# Side-chain swaps in an antibody Fv against a PH domain

The target was the PH domain of rat inactive phospholipase C-like protein 1.

Target sequence: SFMQAGCELKKVRPNSRIYNRFFTLDTDLQALRWEPSKKDLEKAKLDISAIKEIRLGKNTETFRNNGLADQICEDCAFSILHGENYESLDLVANSADVANIWVSGLRYLVS

Starting Fv, numbered sequentially along each chain: VH: QVQLVQSGAEVKKPGASVKVSCKASGYSFIRHFMHWVRQAPGQGLEWMGYILPSHDYTKYNEKFRGKATMTSDTSASTAYMELSSLRSDDTAVYYCAREDDDNSGLYYWGQGTTVTVSS VL: DIVMTQSPSTLSASVGDRVTITCKASQDVFLSLAWYQQKPGKAPKLLISDADTLQSGVPSRFSGSGSGTEFTLTISSLQPDDFATYFCQQSFNYPWTFGQGTKLEIK

All structures and binding outcomes were predicted by computation, and none was measured.

## Design 1: heavy S54G, light D50A

With S to G at heavy position 54 and D to A at light position 50, predicted affinity fell. The glycine lost serine's hydrogen bond to target E35, while the alanine still touched target R17 but could not keep the salt bridge. Either loss may have mattered. The starting Fv remained the working design.

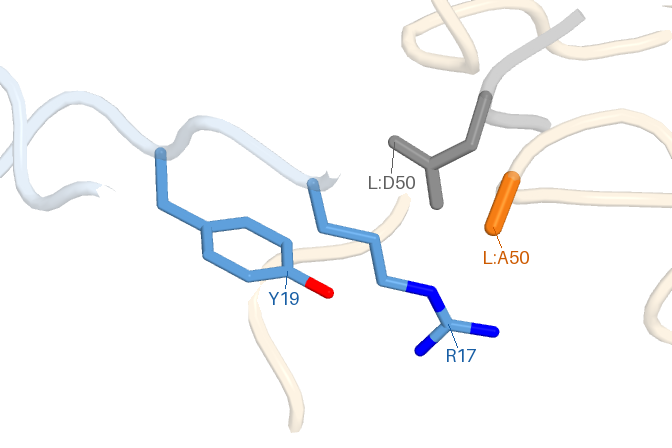
Light D50A is shown with the old side chain gray, the new one orange, and target R17 and Y19 blue. The close-ups each come from a single predicted structure, whose polar contacts are dashed; a bond that most other predictions lack is treated as absent in the text.

## Design 2: heavy H55N, light T53E and Y94L

Relative to the working design, H to N at heavy position 55, T to E at light 53 and Y to L at light 94 were predicted to strongly disfavor complex formation. The histidine had rested on target F22 and T24, while the threonine and tyrosine had hydrogen-bonded to target R17 and E8, respectively. The variant could not be placed reliably, leaving its contacts unknown.

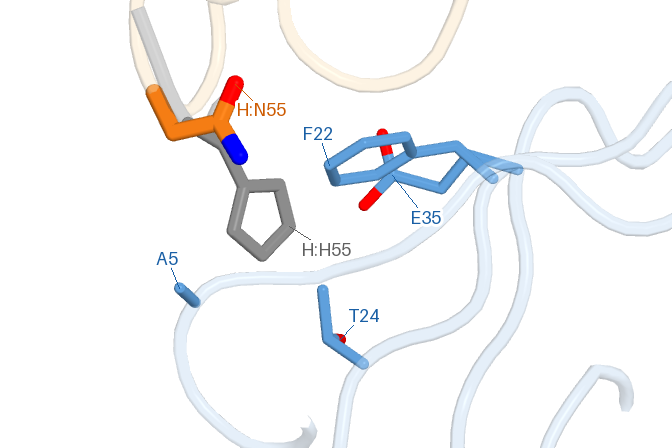
Heavy H55N is shown with target F22, T24 and E35.

## Design 3: heavy D102H, light L31E and F92N

The design with D to H at heavy position 102, L to E at light 31 and F to N at light 92 greatly underperformed the working design in predicted binding. The original residues had met target Y19, S16 and K10, respectively. Replacing nonpolar packing groups with polar ones may have hurt, but no dependable bound structure emerged to show it.

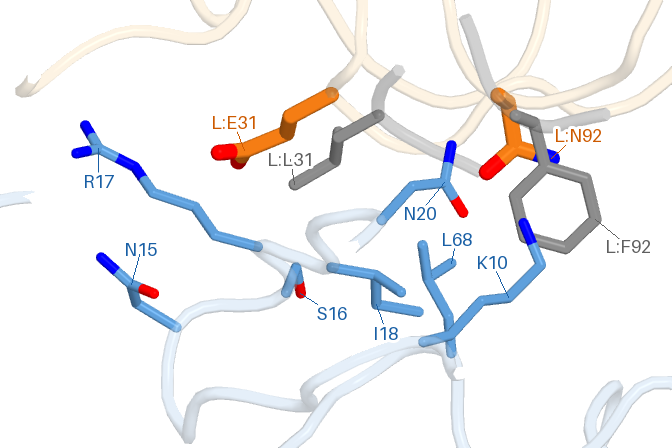
Light L31E and F92N are shown with target K10, S16, I18 and L68.

## Design 4: light S32G

With S to G at light position 32, predicted affinity stayed about where it was. Serine's hydrogen bond to the backbone of target I18 disappeared without replacement, suggesting that it added little. The swap was not kept.

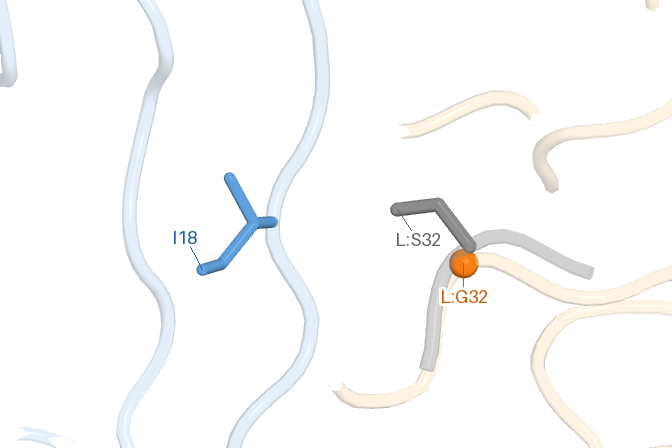
Light S32G is shown with target I18.

## Design 5: heavy H32Y, light S32Y

Together, H to Y at heavy position 32 and S to Y at light position 32 were predicted to disfavor complex formation. The heavy tyrosine lay against target P36, as histidine had. The light tyrosine added contacts with target S16, R17 and L68, but light F30 lost target I18 and I72, and light L31 lost target S16. The new ring may have gained its contacts at its neighbors' expense.

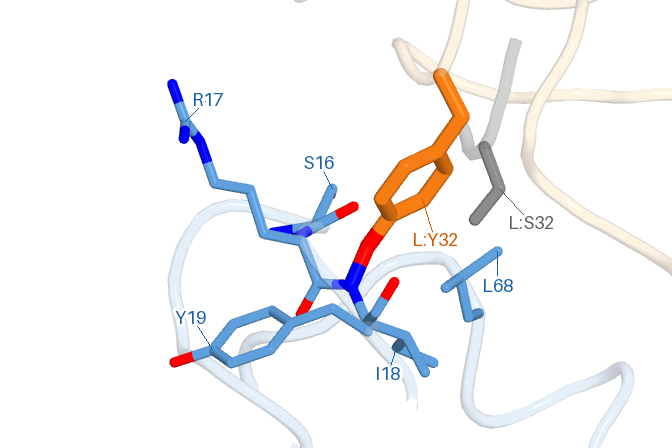
Light S32Y is shown with target S16, R17, I18 and L68.

## Design 6: light Y94E

The design with Y to E at light position 94 paralleled the working design in predicted binding and was set aside. Tyrosine's packing and hydrogen bond with target E8 gave way to a close approach of like charges. Such a change would normally be costly, so the contacts did not explain the tolerance.

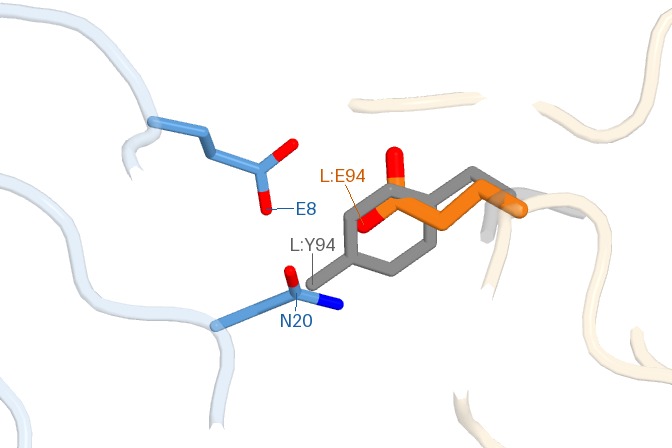
Light Y94E is shown with target E8 and N20.

## Design 7: light F92D

With F to D at light position 92, computed affinity fell. Aspartate kept the backbone hydrogen bond to target K10 and replaced ring packing with a salt bridge, while light N93 lost its hydrogen bond to that lysine. Lysine has a long hydrocarbon stem, and covering it was apparently worth more here than pairing its charge.

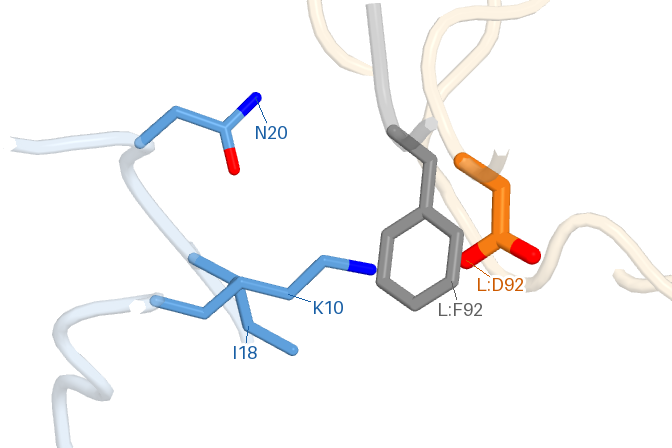
Light F92D is shown with target K10, I18 and N20.

## Design 8: heavy H32Y

On its own, H to Y at heavy position 32 was predicted to favor complex formation, and this became the working design. Both rings lay against target P36, but tyrosine's broader face probably suited the proline better. By implication, the light-chain tyrosine had been the liability in design 5.

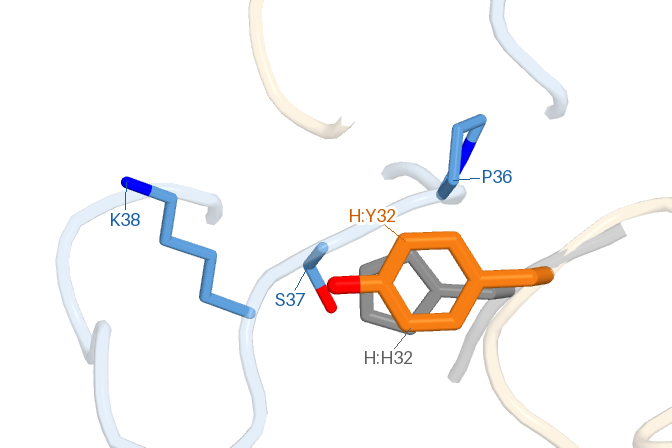
Heavy H32Y is shown with target P36, S37 and K38.

## Design 9: light F30L and L31N

The design with F to L at light position 30 and L to N at light 31 roughly matched the working design in predicted binding and was not adopted. Light L30 held target L68 and Q71 but released I18 and I72. New hydrogen bonds, including one from light N31 to the backbone of target S16, may have offset this and the reduced contact with target R17.

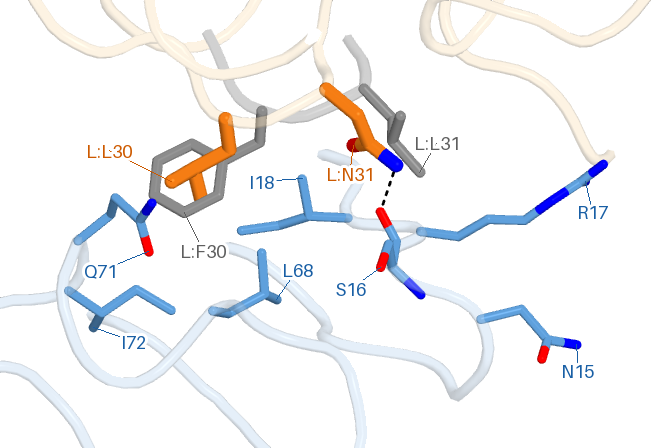
Light F30L and L31N are shown with target S16, I18, L68, Q71 and I72.

## Design 10: light F30D and N93D

With F to D at light position 30 and N to D at light 93, predicted affinity fell sharply. The phenylalanine had covered target I18, L68, Q71 and I72, and the asparagine had hydrogen-bonded to target K10. A carboxylate would be costly to bury against the largely nonpolar patch, though the modelled complex was too uncertain to blame either swap.

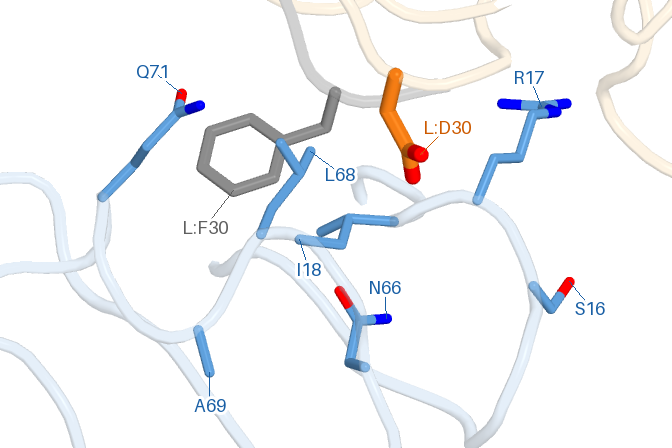
Light F30D is shown with target I18, L68 and Q71.

## Design 11: heavy Y32T

Relative to the working design, Y to T at heavy position 32 was predicted to disfavor complex formation. The short threonine only grazed target P36, and light F30 also lost contact with target I18. This supported the inference that the proline was best met by a broad ring.

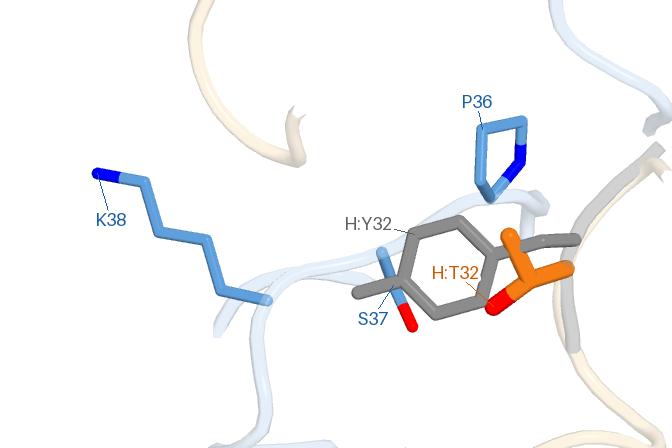
Heavy Y32T is shown with target P36, S37 and K38.

## Design 12: heavy H55Y, light F92E

The design with H to Y at heavy position 55 and F to E at light position 92 fell far short of the working design in predicted binding. The histidine had contacted target F22, T24 and E35, and the phenylalanine target K10 and I18. No trustworthy arrangement emerged. The acid at light 92 recalled design 7, but its share of the loss was unresolved.

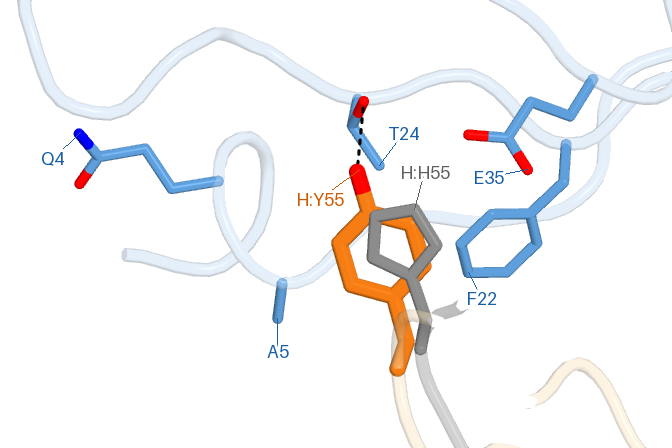
Heavy H55Y is shown with target F22, T24 and E35.

## Design 13: heavy H55K, light F30L and W96L

With H to K at heavy position 55, F to L at light 30 and W to L at light 96, predicted affinity rose, and all three swaps entered the working design. Heavy K55 preserved the packing against target F22 and T24 but lacked histidine's hydrogen bond to target E35. Light L30 no longer reached target I72, and light L96 lost tryptophan's glancing contact with target N20. Although heavy K59 gained packing against target E8, the contacts gave no clear reason for the improvement.

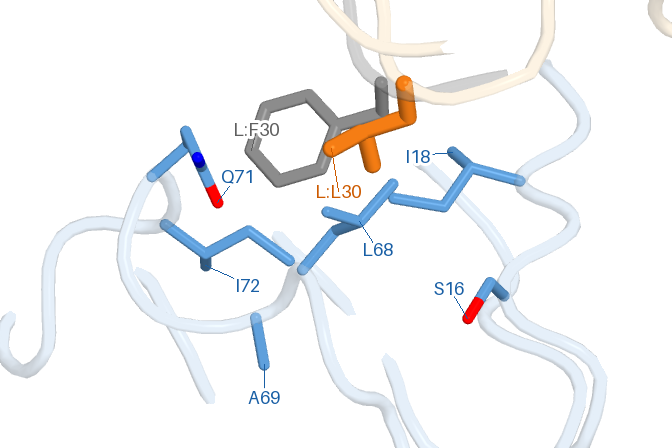
Light F30L is shown with target I18, L68, Q71 and I72.

## Design 14: heavy F33L, light L30Y and S32R

In combination, F to L at heavy position 33, L to Y at light 30 and S to R at light 32 were predicted to strongly disfavor complex formation. Heavy L33 retained target P36 but lost F22, and light Y30 lost target I18. Light R32 added packing against target Y19. The lost hydrophobic contacts may have outweighed this and other gains, though no swap was isolated.

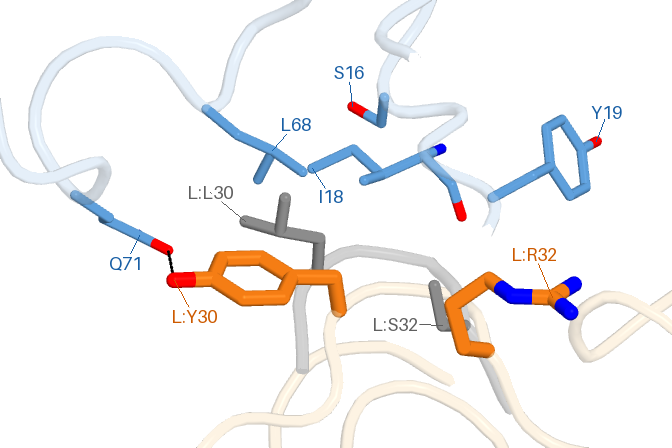
Light L30Y and S32R are shown with target I18, Y19, L68 and Q71.

## Design 15: heavy N103S

The design with N to S at heavy position 103 paralleled the working design in predicted binding and was not retained. Both side chains merely brushed target Y19, so little seemed at stake, even though heavy D102 gained a backbone hydrogen bond to that residue.

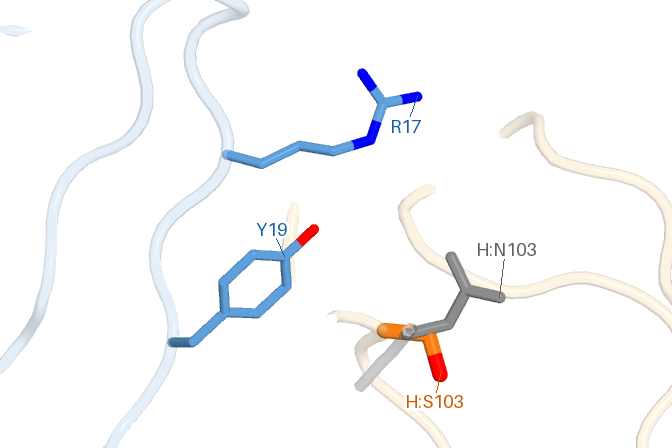
Heavy N103S is shown with target R17 and Y19.

## Design 16: heavy K59S

With K to S at heavy position 59, computed affinity was essentially unchanged, and the lysine stayed. Its packing and salt bridge with target E8 were exchanged for a hydrogen bond, suggesting that a neutral polar partner could serve about as well.

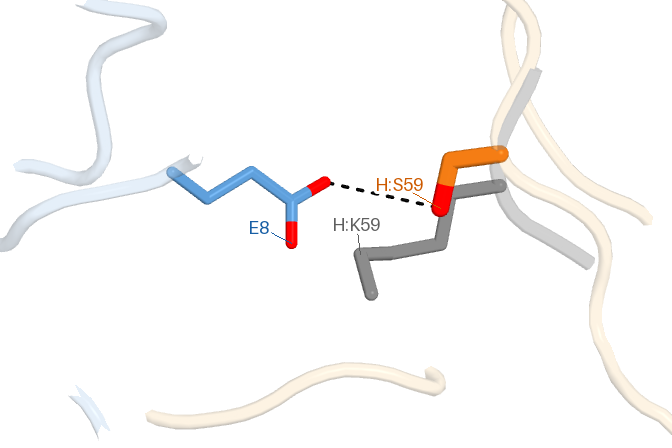
Heavy K59S is shown with target E8.

## Design 17: heavy S104D, light L30F

Relative to the working design, S to D at heavy position 104 and L to F at light position 30 were predicted to favor complex formation, and both were kept. Where serine had scarcely reached target Y19, aspartate packed against it, hydrogen-bonded to the backbone of target N20 and formed a salt bridge with target R21. The restored phenylalanine regained target I72. Charge pairing and fuller nonpolar coverage could each have contributed.

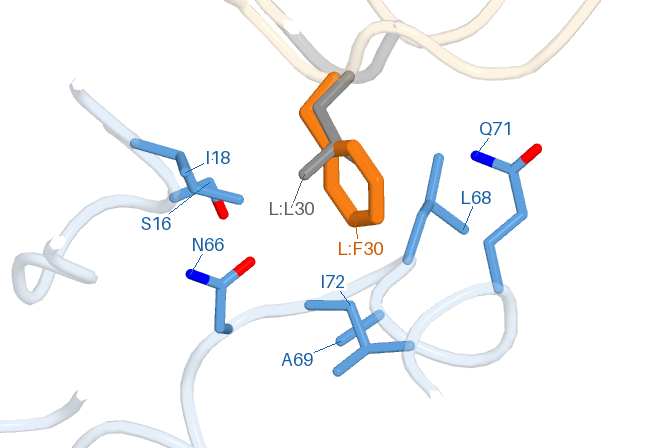
Light L30F is shown with target I18, L68, Q71 and I72.

## Heavy H32Y, H55K and S104D with light W96L

Design 17 ranked best overall, with predicted binding far better than that of the starting Fv.

Its sequence: VH: QVQLVQSGAEVKKPGASVKVSCKASGYSFIRYFMHWVRQAPGQGLEWMGYILPSKDYTKYNEKFRGKATMTSDTSASTAYMELSSLRSDDTAVYYCAREDDDNDGLYYWGQGTTVTVSS VL: DIVMTQSPSTLSASVGDRVTITCKASQDVFLSLAWYQQKPGKAPKLLISDADTLQSGVPSRFSGSGSGTEFTLTISSLQPDDFATYFCQQSFNYPLTFGQGTKLEIK

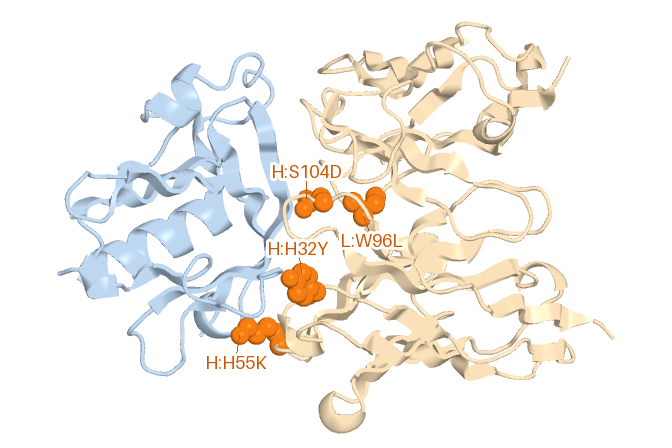
The final complex is shown with the target pale blue, the binder pale orange, and side chains that differ from the start as orange spheres.

## What the target wanted from a binder

The predictions favored aromatic packing: tyrosine at heavy 32 against target P36, phenylalanine at light 92 along target K10 and, less certainly, phenylalanine at heavy 33 across target F22 and P36. Light 30 suited a hydrophobe, phenylalanine or leucine, facing target I18 and L68.

Around these, the best model paired complementary charges: heavy D104 with target R21, light D50 with target R17, and heavy R31 and K55 with target E35, which also hydrogen-bonded to heavy S54. None of these pairings was tested alone. Heavy 59 and light 94, both facing target E8, each tolerated a swap, as did heavy 103.

The predictions argued against shrinking heavy 32 to threonine or placing an acid at light 92, despite the nearby lysine. On the weaker evidence of combined swaps, they also discouraged an acid at light 30 and bulk at light 32, where serine or glycine sufficed.